# A minibinder for a Leptospira receiver protein

An isoleucine juts from a helix of the target, a response regulator receiver protein from Leptospira, with polar side chains and a proline-bearing loop nearby. Every structure and binding verdict here came from computation, not experiment.

Target sequence: MNYILCVDDDPTALTIQTILFKQLQFGSQTITKRNGQEALDYYEQIVNGARAFVPDLIFLDLNMPILDGWGFLEIFNQKYYKQFPDSKVYILSSSVDPSDKKNAELYPFVQSFISKPLTKESISKIKEGKSPI

Starting binder: SSIVVVEFDGEDYRIFLELDLLKIEILGLTVKPVGEDIKYDKEKVRKNLKDFLENIKKVREYFEKYEDEDMTILMSKAVEYLENLINQ

In silico complex, binder last:
């Protein structure tokens, strides 16, 4: 597992996530994007040959401007999942609505729904192949 | 020691604060070349650095809450560096 994509409009969240991944030596490179459209543009750059590195993991916030996490999930499912079946998504959300977790996990590439903020404990569980919750 | 570094990602010049072995991107701060010159708005850069400083203070609060003393100290060094940079 080499490449991590973090998608969140909150720069504090992105900074914390990047630091935690470095501290735990989780992945070799972290890519940050500020909304769902920028994240989809990154995948389109891979399709067009402008980038070679396919994310192994995507940490995706649900609430973002321009294109939110739900919009990302739908378009990724329609356009990119078949080409990149090894890209796995972890949802990061402050939502306490059980239907959000249920609906997100209906996508075949969503591995888990994690309450924000991301913690060392959650990352360690992912490294061990366990549920991060 | 802390320094500001600029990296080209194939599309944009991105700006980072480098803290020992850790790079933290200064989000919302971009520069664009105009020929060999770099175009920037001094007041917008100053505002973005102030916003970044406030974000680093929040990052420090996170590491304080989760009892990561080494990272809390490192964030405090970043705060000091940024305060000095902004006040120049």
């Amino acid at each position: 597992m080499n490449y991590i994509l973090c998608v969140d409009d909150d720069p504090t969240a992105l900074t914390i996530q990047t630091i935690l991944f470095k501290q735990l030596q989780f992945g070799s490179q972290t890519i940050t994007k500020r909304n769902g459209q920028e994240a989809l543009d990154y995948y389109e750059q891979i399709v067009n040959g402008a980038r070679a590195f396919v994310p192994d993991l995507i940490f995706l916030d649900l609430n973002m401007p321009i294109l939110d996490g739900w919009g990302f999930l739908e378009i990724f499912n329609q356009k990119y999942y078949k080409q990149f079946p090894d890209s796995k998504v972890y949802i990061l959300s402050s939502s306490v609505d059980p239907s959000d977790k249920k609906n997100a996990e209906l996508y075949p590439f969503v591995q888990s729904f994690i309450s924000k903020p991301l913690t060392k404990e959650s990352i360690s569980k992912i490294k061990e192949g366990k549920s991060p919750i | 020691s802390s320094i500001v570094v600029v990296e080209f990602d194939g599309e944009d010049y991105r700006i980072f604060l480098e803290l020992d072995l850790l790079k933290i991107e200064i989000l919302g701060l971009t520069v664009k070349p105009v020929g060999e010159d770099i175009k920037y708005d001094k007041e917008k850069v100053r505002k973005n650095l102030k916003d970044f400083l406030e974000n680093i203070k929040k990052v420090r609060e996170y590491f304080e809450k989760y009892e990561d003393e080494d990272m809390t100290i490192l964030m405090s060094k970043a705060v000091e560096y940024l305060e000095n940079l902004i006040n120049q």

Each candidate carried two swaps in the binder and was compared with the baseline, the best design up to that point. Swaps were carried forward only where stated.

## The first helix and the loop beyond it

Candidate 1 combined Tyr62→Asn and Tyr66→Phe, both in the binder's first helix. Tyr62 had rested against target Ile16, Leu20 and Pro117 and hydrogen-bonded to the target backbone at Leu118, while Tyr66 had covered target Pro117 and Thr119. Relative to the baseline, predicted binding was about the same. Asn62 kept only Ile16, and Phe66 only Pro117. A new salt bridge from binder Glu11 to target Arg51 may have offset the losses.

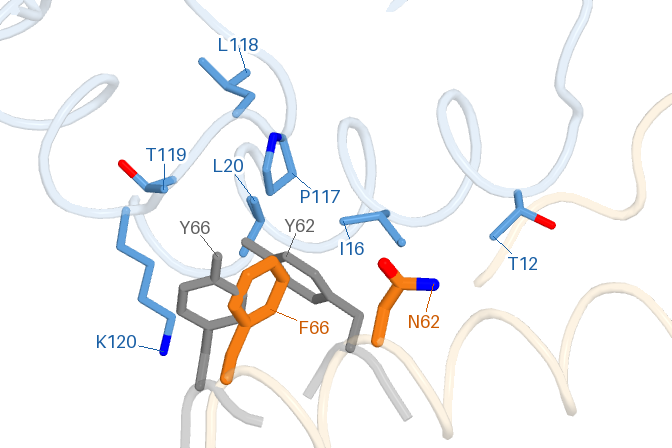
Tyr62→Asn and Tyr66→Phe near target Ile16, Leu20 and Pro117 to Lys120, with old side chains gray, new ones orange and target residues blue. These views use one predicted model apiece and draw its polar contacts as dashes; the description keeps to bonds found in a majority of the models.

Candidate 2 carried Phe63→His and Asp68→Asn. Phe63 had lain against target Ile19 and Leu20; Asp68, in the following loop, had hydrogen-bonded to target Gln23 and formed a salt bridge with target Lys120. This variant was predicted to be a far weaker binder. His63 only grazed its hydrophobic partners, and Asn68 kept the hydrogen bond but not the salt bridge. Poorer nonpolar packing, the missing charge or both could have been responsible.

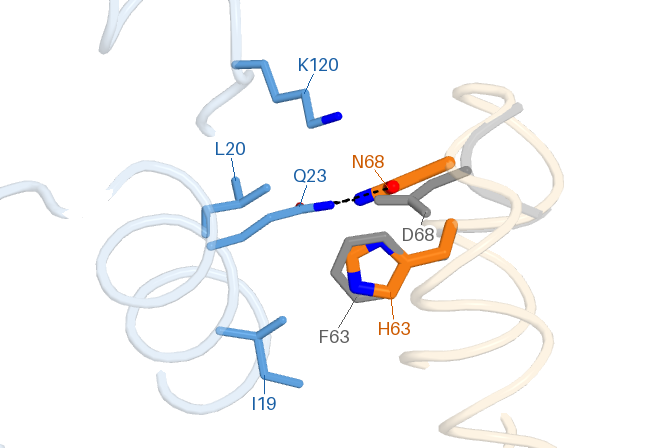
Phe63→His and Asp68→Asn beside target Ile19, Leu20, Gln23 and Lys120.

Candidate 3 paired Ile3→Thr, at a first-strand position with no lasting target contact, with Asp68→Glu at the partner of target Gln23 and Lys120. It was flagged for a predicted affinity gain and became the baseline. Thr3 made no steady contact either. The longer Glu68 gave up Gln23 but lay along Lys120 and kept the salt bridge, while binder Glu11 engaged target Arg51 and Ala52. Neither swap could be credited alone.

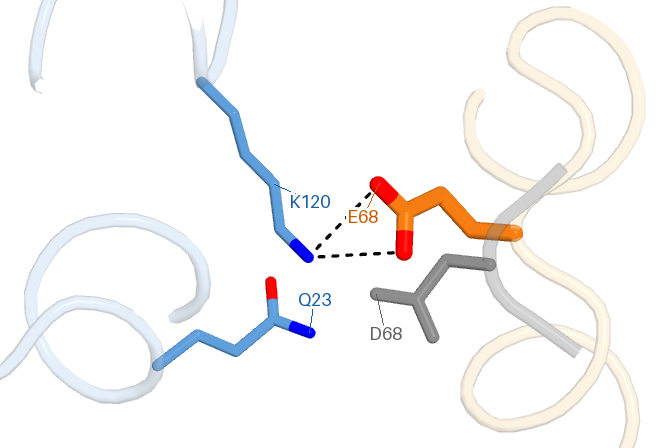
Asp68→Glu with target Gln23 and Lys120.

## The sheet and the threonine patch

Candidate 4 introduced Ile24→Pro in a loop and Pro33→Lys in the third strand. Ile24 had touched target Ile19, whereas Pro33 had no steady partner. The pair seemed to help binding in the model, and both swaps joined the baseline.

Neither new residue held a target contact, but the pose shifted. Binder Glu11 left target Arg51 and Ala52, binder Ser1 and Val4 met target Lys22, and binder Val6 met target Thr15. The benefit was probably indirect, since moving prolines changes which backbone shapes are accessible.

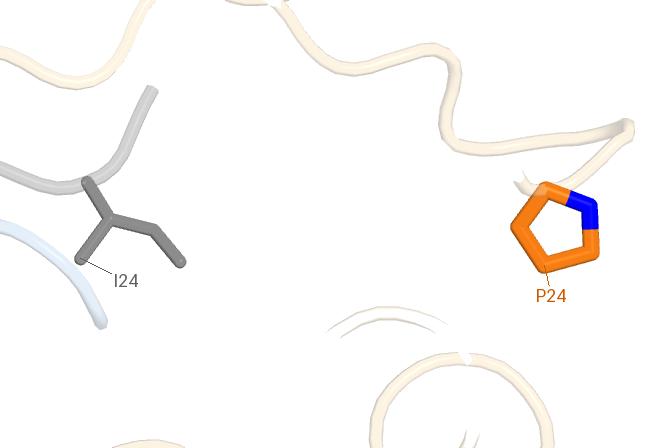
Ile24→Pro, with the old binder laid onto the new pose and no target residue close enough to draw.

Candidate 5 made Glu7→Asp and Asn55→Gly. Glu7, in the first strand, had brushed target Thr32. Asn55, in the first helix, had leaned on target Pro11 and hydrogen-bonded to target Thr12 and Thr15. The computed call was that binding went down. Asp7 lost contact, and Gly55 retained only a backbone hydrogen bond to Thr12. Glycine offers no side chain for packing and tends to loosen helices, which made it a plausible cause.

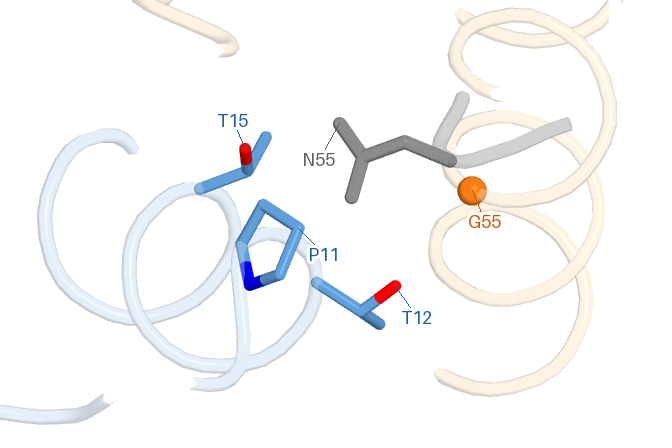
Asn55→Gly opposite target Pro11, Thr12 and Thr15.

Candidate 6 combined Val4→Ile, at a strand residue touching target Lys22, with Asn55→Ala at the same threonine patch. Predicted engagement of the target persisted about unchanged. Ile4 reached target Thr18 and Ile19 as well as Lys22. Ala55 lost the side-chain hydrogen bonds but, unlike glycine, still touched target Pro11. That packing and a helix-friendly residue may have sufficed, although Ile4 could have compensated.

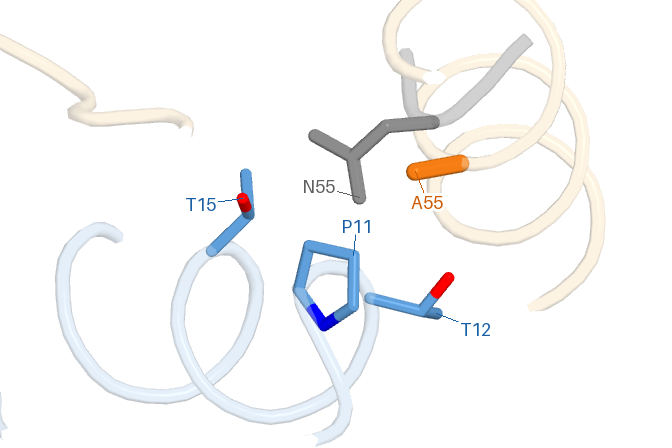
Asn55→Ala opposite target Pro11, Thr12 and Thr15.

## Around the target's isoleucine

Candidate 7 carried Asp9→Ile and Leu21→Ile. Asp9, in the first strand, had formed a salt bridge with target Arg34, and the loop residue Leu21 had contacted target Ile19, Lys22 and Gln23. In the model, the pair probably bound about as well as the baseline. Ile9 rested against Arg34, and Ile21 kept Lys22 and Gln23 but missed Ile19. Nonpolar contact with the arginine may have substituted for the charge pair.

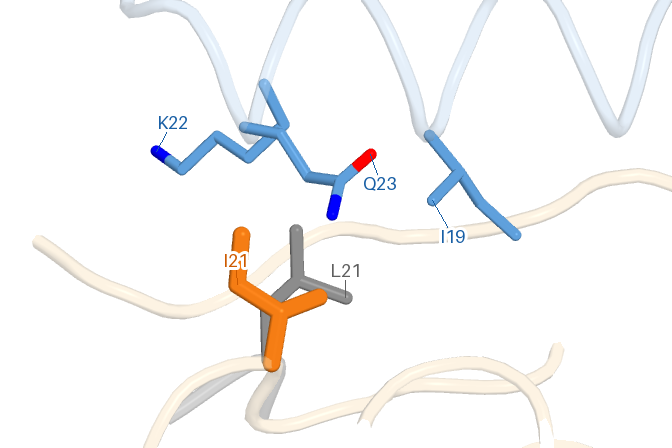
Leu21→Ile beside target Ile19, Lys22 and Gln23.

Candidate 8 paired Ser1→Met with Phe63→Tyr. The backbone of Ser1 had hydrogen-bonded to target Lys22, and Phe63 had pressed against target Ile19. The variant was a weaker binder by prediction. Met1 preserved the backbone bond, but Tyr63 only skimmed target Ile16 and Ile19, and binder Tyr62 lost its hold on target Leu20 and Leu118. As with histidine, a polar group at position 63 seemed ill suited to this greasy surface, though neither swap was tested alone.

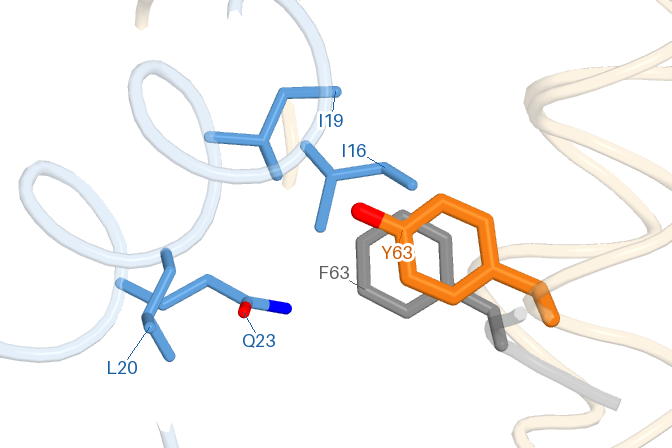
Phe63→Tyr among target Ile16, Ile19, Leu20 and Gln23.

## The first strand and the charged rim

Candidate 9 made Glu7→Asp and Phe8→His, at strand residues that had respectively grazed target Thr32 and rested on target Pro11. The computed flag was for little change in affinity. Asp7 lightly touched target Thr15 and Thr32, and His8 had no steady partner. The ring's contact with Pro11 looked dispensable, and the tolerance of Asp7 pointed further toward glycine as the liability in candidate 5.

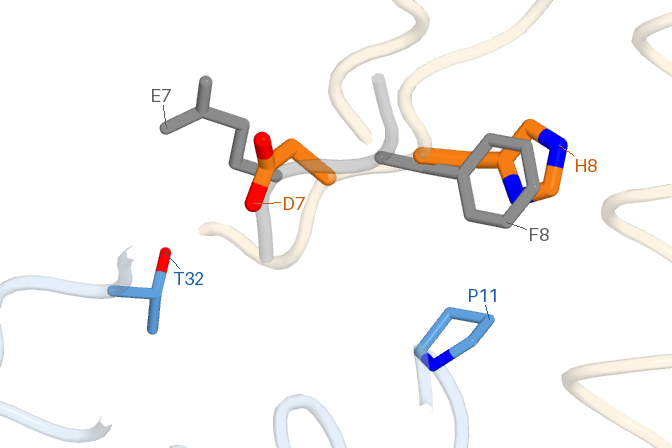
Glu7→Asp and Phe8→His near target Pro11 and Thr32.

Candidate 10 combined Lys32→Glu, at a third-strand position without steady target contact, and Glu68→Asp, at the salt bridge to target Lys120. The pair seemed not to matter for predicted binding. Glu32 stayed out of contact, while Asp68 kept the bridge and regained target Gln23. Either acid apparently served, which cautioned against crediting the earlier gain to glutamate's length.

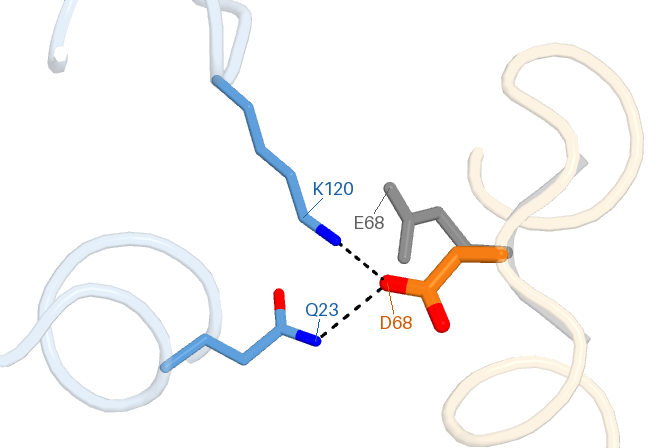
Glu68→Asp with target Gln23 and Lys120.

Candidate 11 carried Asn55→Lys and Glu68→Gln, altering the partner of target Pro11, Thr12 and Thr15 together with that of target Lys120. The call was that predicted binding fell sharply. Lys55 still contacted its patch, but binder Phe8 lost Pro11 and binder Lys58 lost Thr12. Gln68 hydrogen-bonded to Lys120 without a salt bridge. Crowding by the long lysine and loss of the negative charge were both plausible causes.

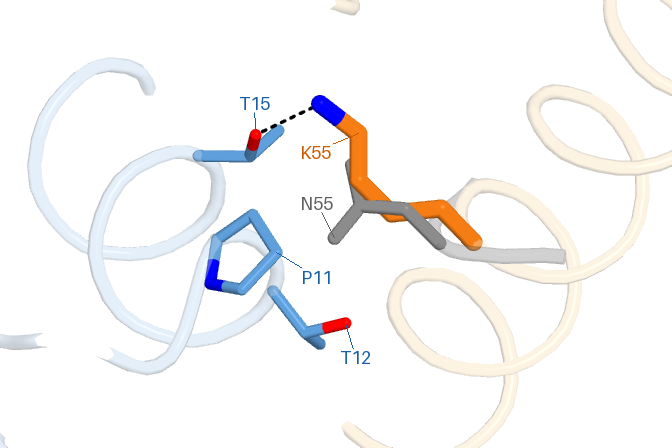
Asn55→Lys against target Pro11, Thr12 and Thr15.

Candidate 12 introduced Glu7→Ser and Leu19→Ser in the binder's first and second strands. Glu7 had only brushed target Thr32, and Leu19 had only brushed target Ile19. Modelled engagement of the target waned greatly. Ser7 still grazed Thr32, and Ser19 touched nothing steadily. These small changes did not explain the drop. However, binder Ser1 and Leu21 both lost target Lys22, and Leu21 also lost target Ile19, so the leucine at 19 may have supported the surrounding fold.

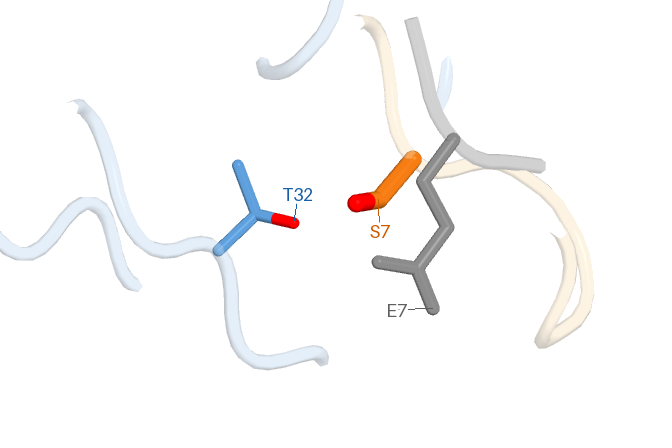
Glu7→Ser near target Thr32.

Candidate 13 paired Ser1→Asp with Val5→Tyr. Ser1 had bonded through its backbone to target Lys22, and Val5, in the first strand, had slight contact with target Thr18. Relative to the baseline, binding was predicted to be much the same. Asp1 added a salt bridge to Lys22, while Tyr5 remained marginal. A charge pair at a flexible, wet chain end may be worth little.

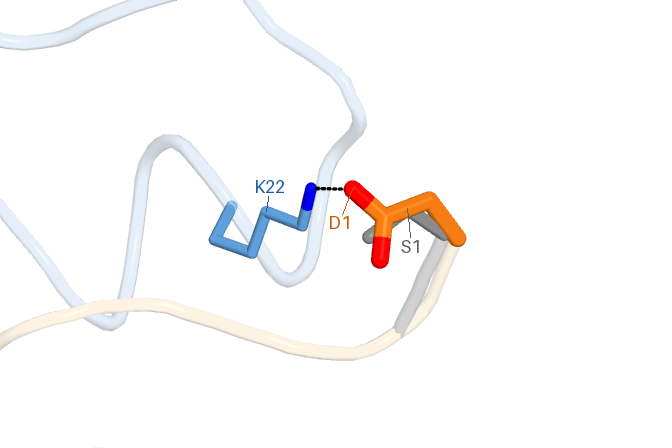
Ser1→Asp beside target Lys22.

## The helices and their flanking loops

Candidate 14 made Glu68→Asp at the partner of target Lys120, and Met75→Leu at a second-helix residue lying against target Ile19. This variant was computed to be about equally effective. Asp68 again held target Gln23 and Lys120, whereas Leu75 lost steady contact. The methionine's reach to Ile19 therefore appeared optional.

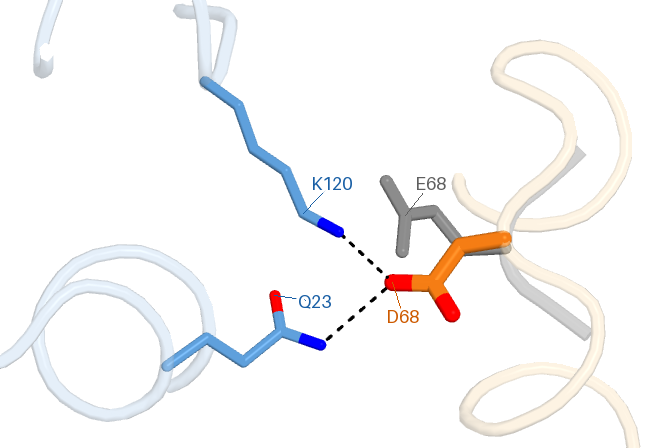
Glu68→Asp between target Gln23 and Lys120.

Candidate 15 combined Asn55→Asp and Tyr66→Arg. Asn55 had hydrogen-bonded to target Thr12 and Thr15, and Tyr66 had covered target Pro117 and Thr119. It was flagged as roughly neutral for predicted affinity. Asp55 kept target Pro11 and Thr12 but lost Thr15 and sat near the like-charged target Asp10. Arg66 just reached Pro117. Both positions seemed tolerant, despite the less attractive contacts.

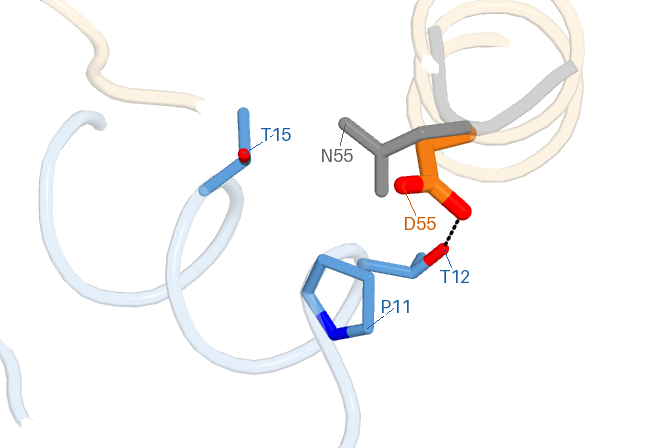
Asn55→Asp opposite target Pro11, Thr12 and Thr15.

Candidate 16 carried Ser1→Glu and Leu21→Trp. Ser1 had held target Lys22 through its backbone, and Leu21 had touched target Ile19, Lys22 and Gln23. The pair appeared to make little difference to modelled binding. Glu1 lost contact, and Trp21 kept only Lys22 and Gln23, while binder Val4 picked up target Thr18 and Ile19. The loop probably had room for a large ring without gaining from it.

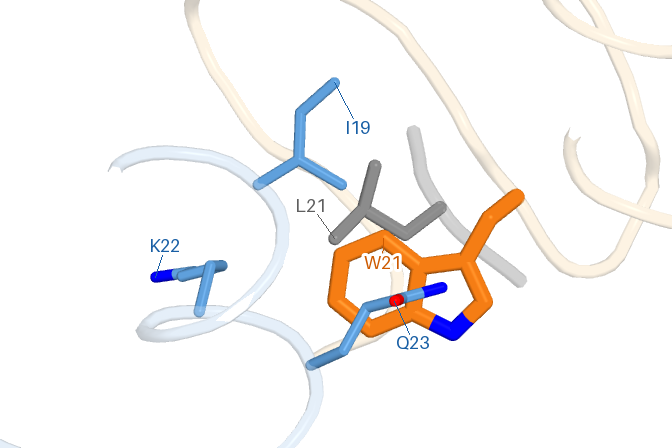
Leu21→Trp beside target Ile19, Lys22 and Gln23.

Candidate 17 paired Asn55→Asp, at the threonine patch, with Glu68→Ala, at the salt bridge to target Lys120. The computed call was that binding went down. Asp55 behaved as before, Ala68 made no steady contact, and binder Tyr66 lost target Thr119. Because Asp55 had been tolerated in candidate 15, removing the acid at 68 was the likelier cause.

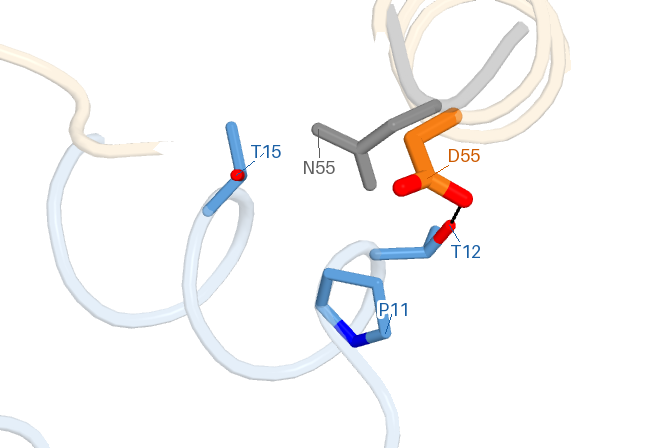
Asn55→Asp near target Pro11, Thr12 and Thr15.

## What the target wants

The best design overall was candidate 4, carrying Ile3→Thr, Ile24→Pro, Pro33→Lys and Asp68→Glu. It was predicted to bind far better than the starting design, with a confidently modelled interface.

Final binder: SSTVVVEFDGEDYRIFLELDLLKPEILGLTVKKVGEDIKYDKEKVRKNLKDFLENIKKVREYFEKYEEEDMTILMSKAVEYLENLINQ

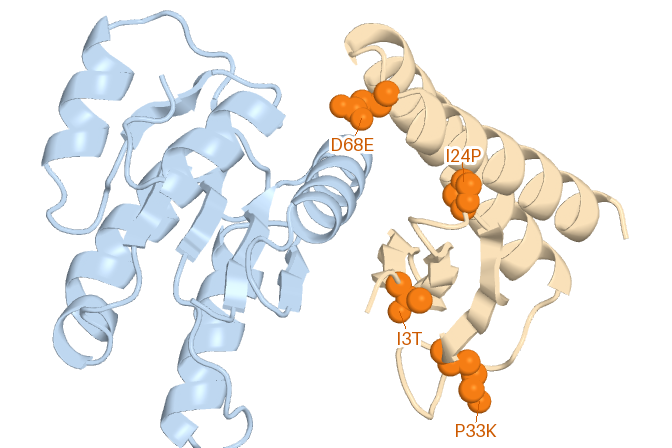
The final complex, with the target pale blue, the binder pale orange and side chains that differ from the start as orange spheres.

The predictions favored an acid, Asp or Glu, at binder position 68 facing target Lys120; every candidate lacking one fared worse. They also favored Phe63 against target Ile19, within a nonpolar face where binder Val59, Tyr62 and Met71 helped cover the target's helix. At binder position 55, compact Asn, Ala or Asp suited the patch around target Pro11 and Thr12. Binder Pro24 and Lys33 together accompanied a better-rated pose that set the first strand against target Thr15 and Lys22.

Binder positions 1, 8, 9, 21, 66 and 75 tolerated change, as did 62 in the starting pose. With the caveat that swaps always came in pairs, the predictions argued against a neutral residue at 68, polar rings at 63, glycine or lysine at 55, and serines at 7 and 19 together.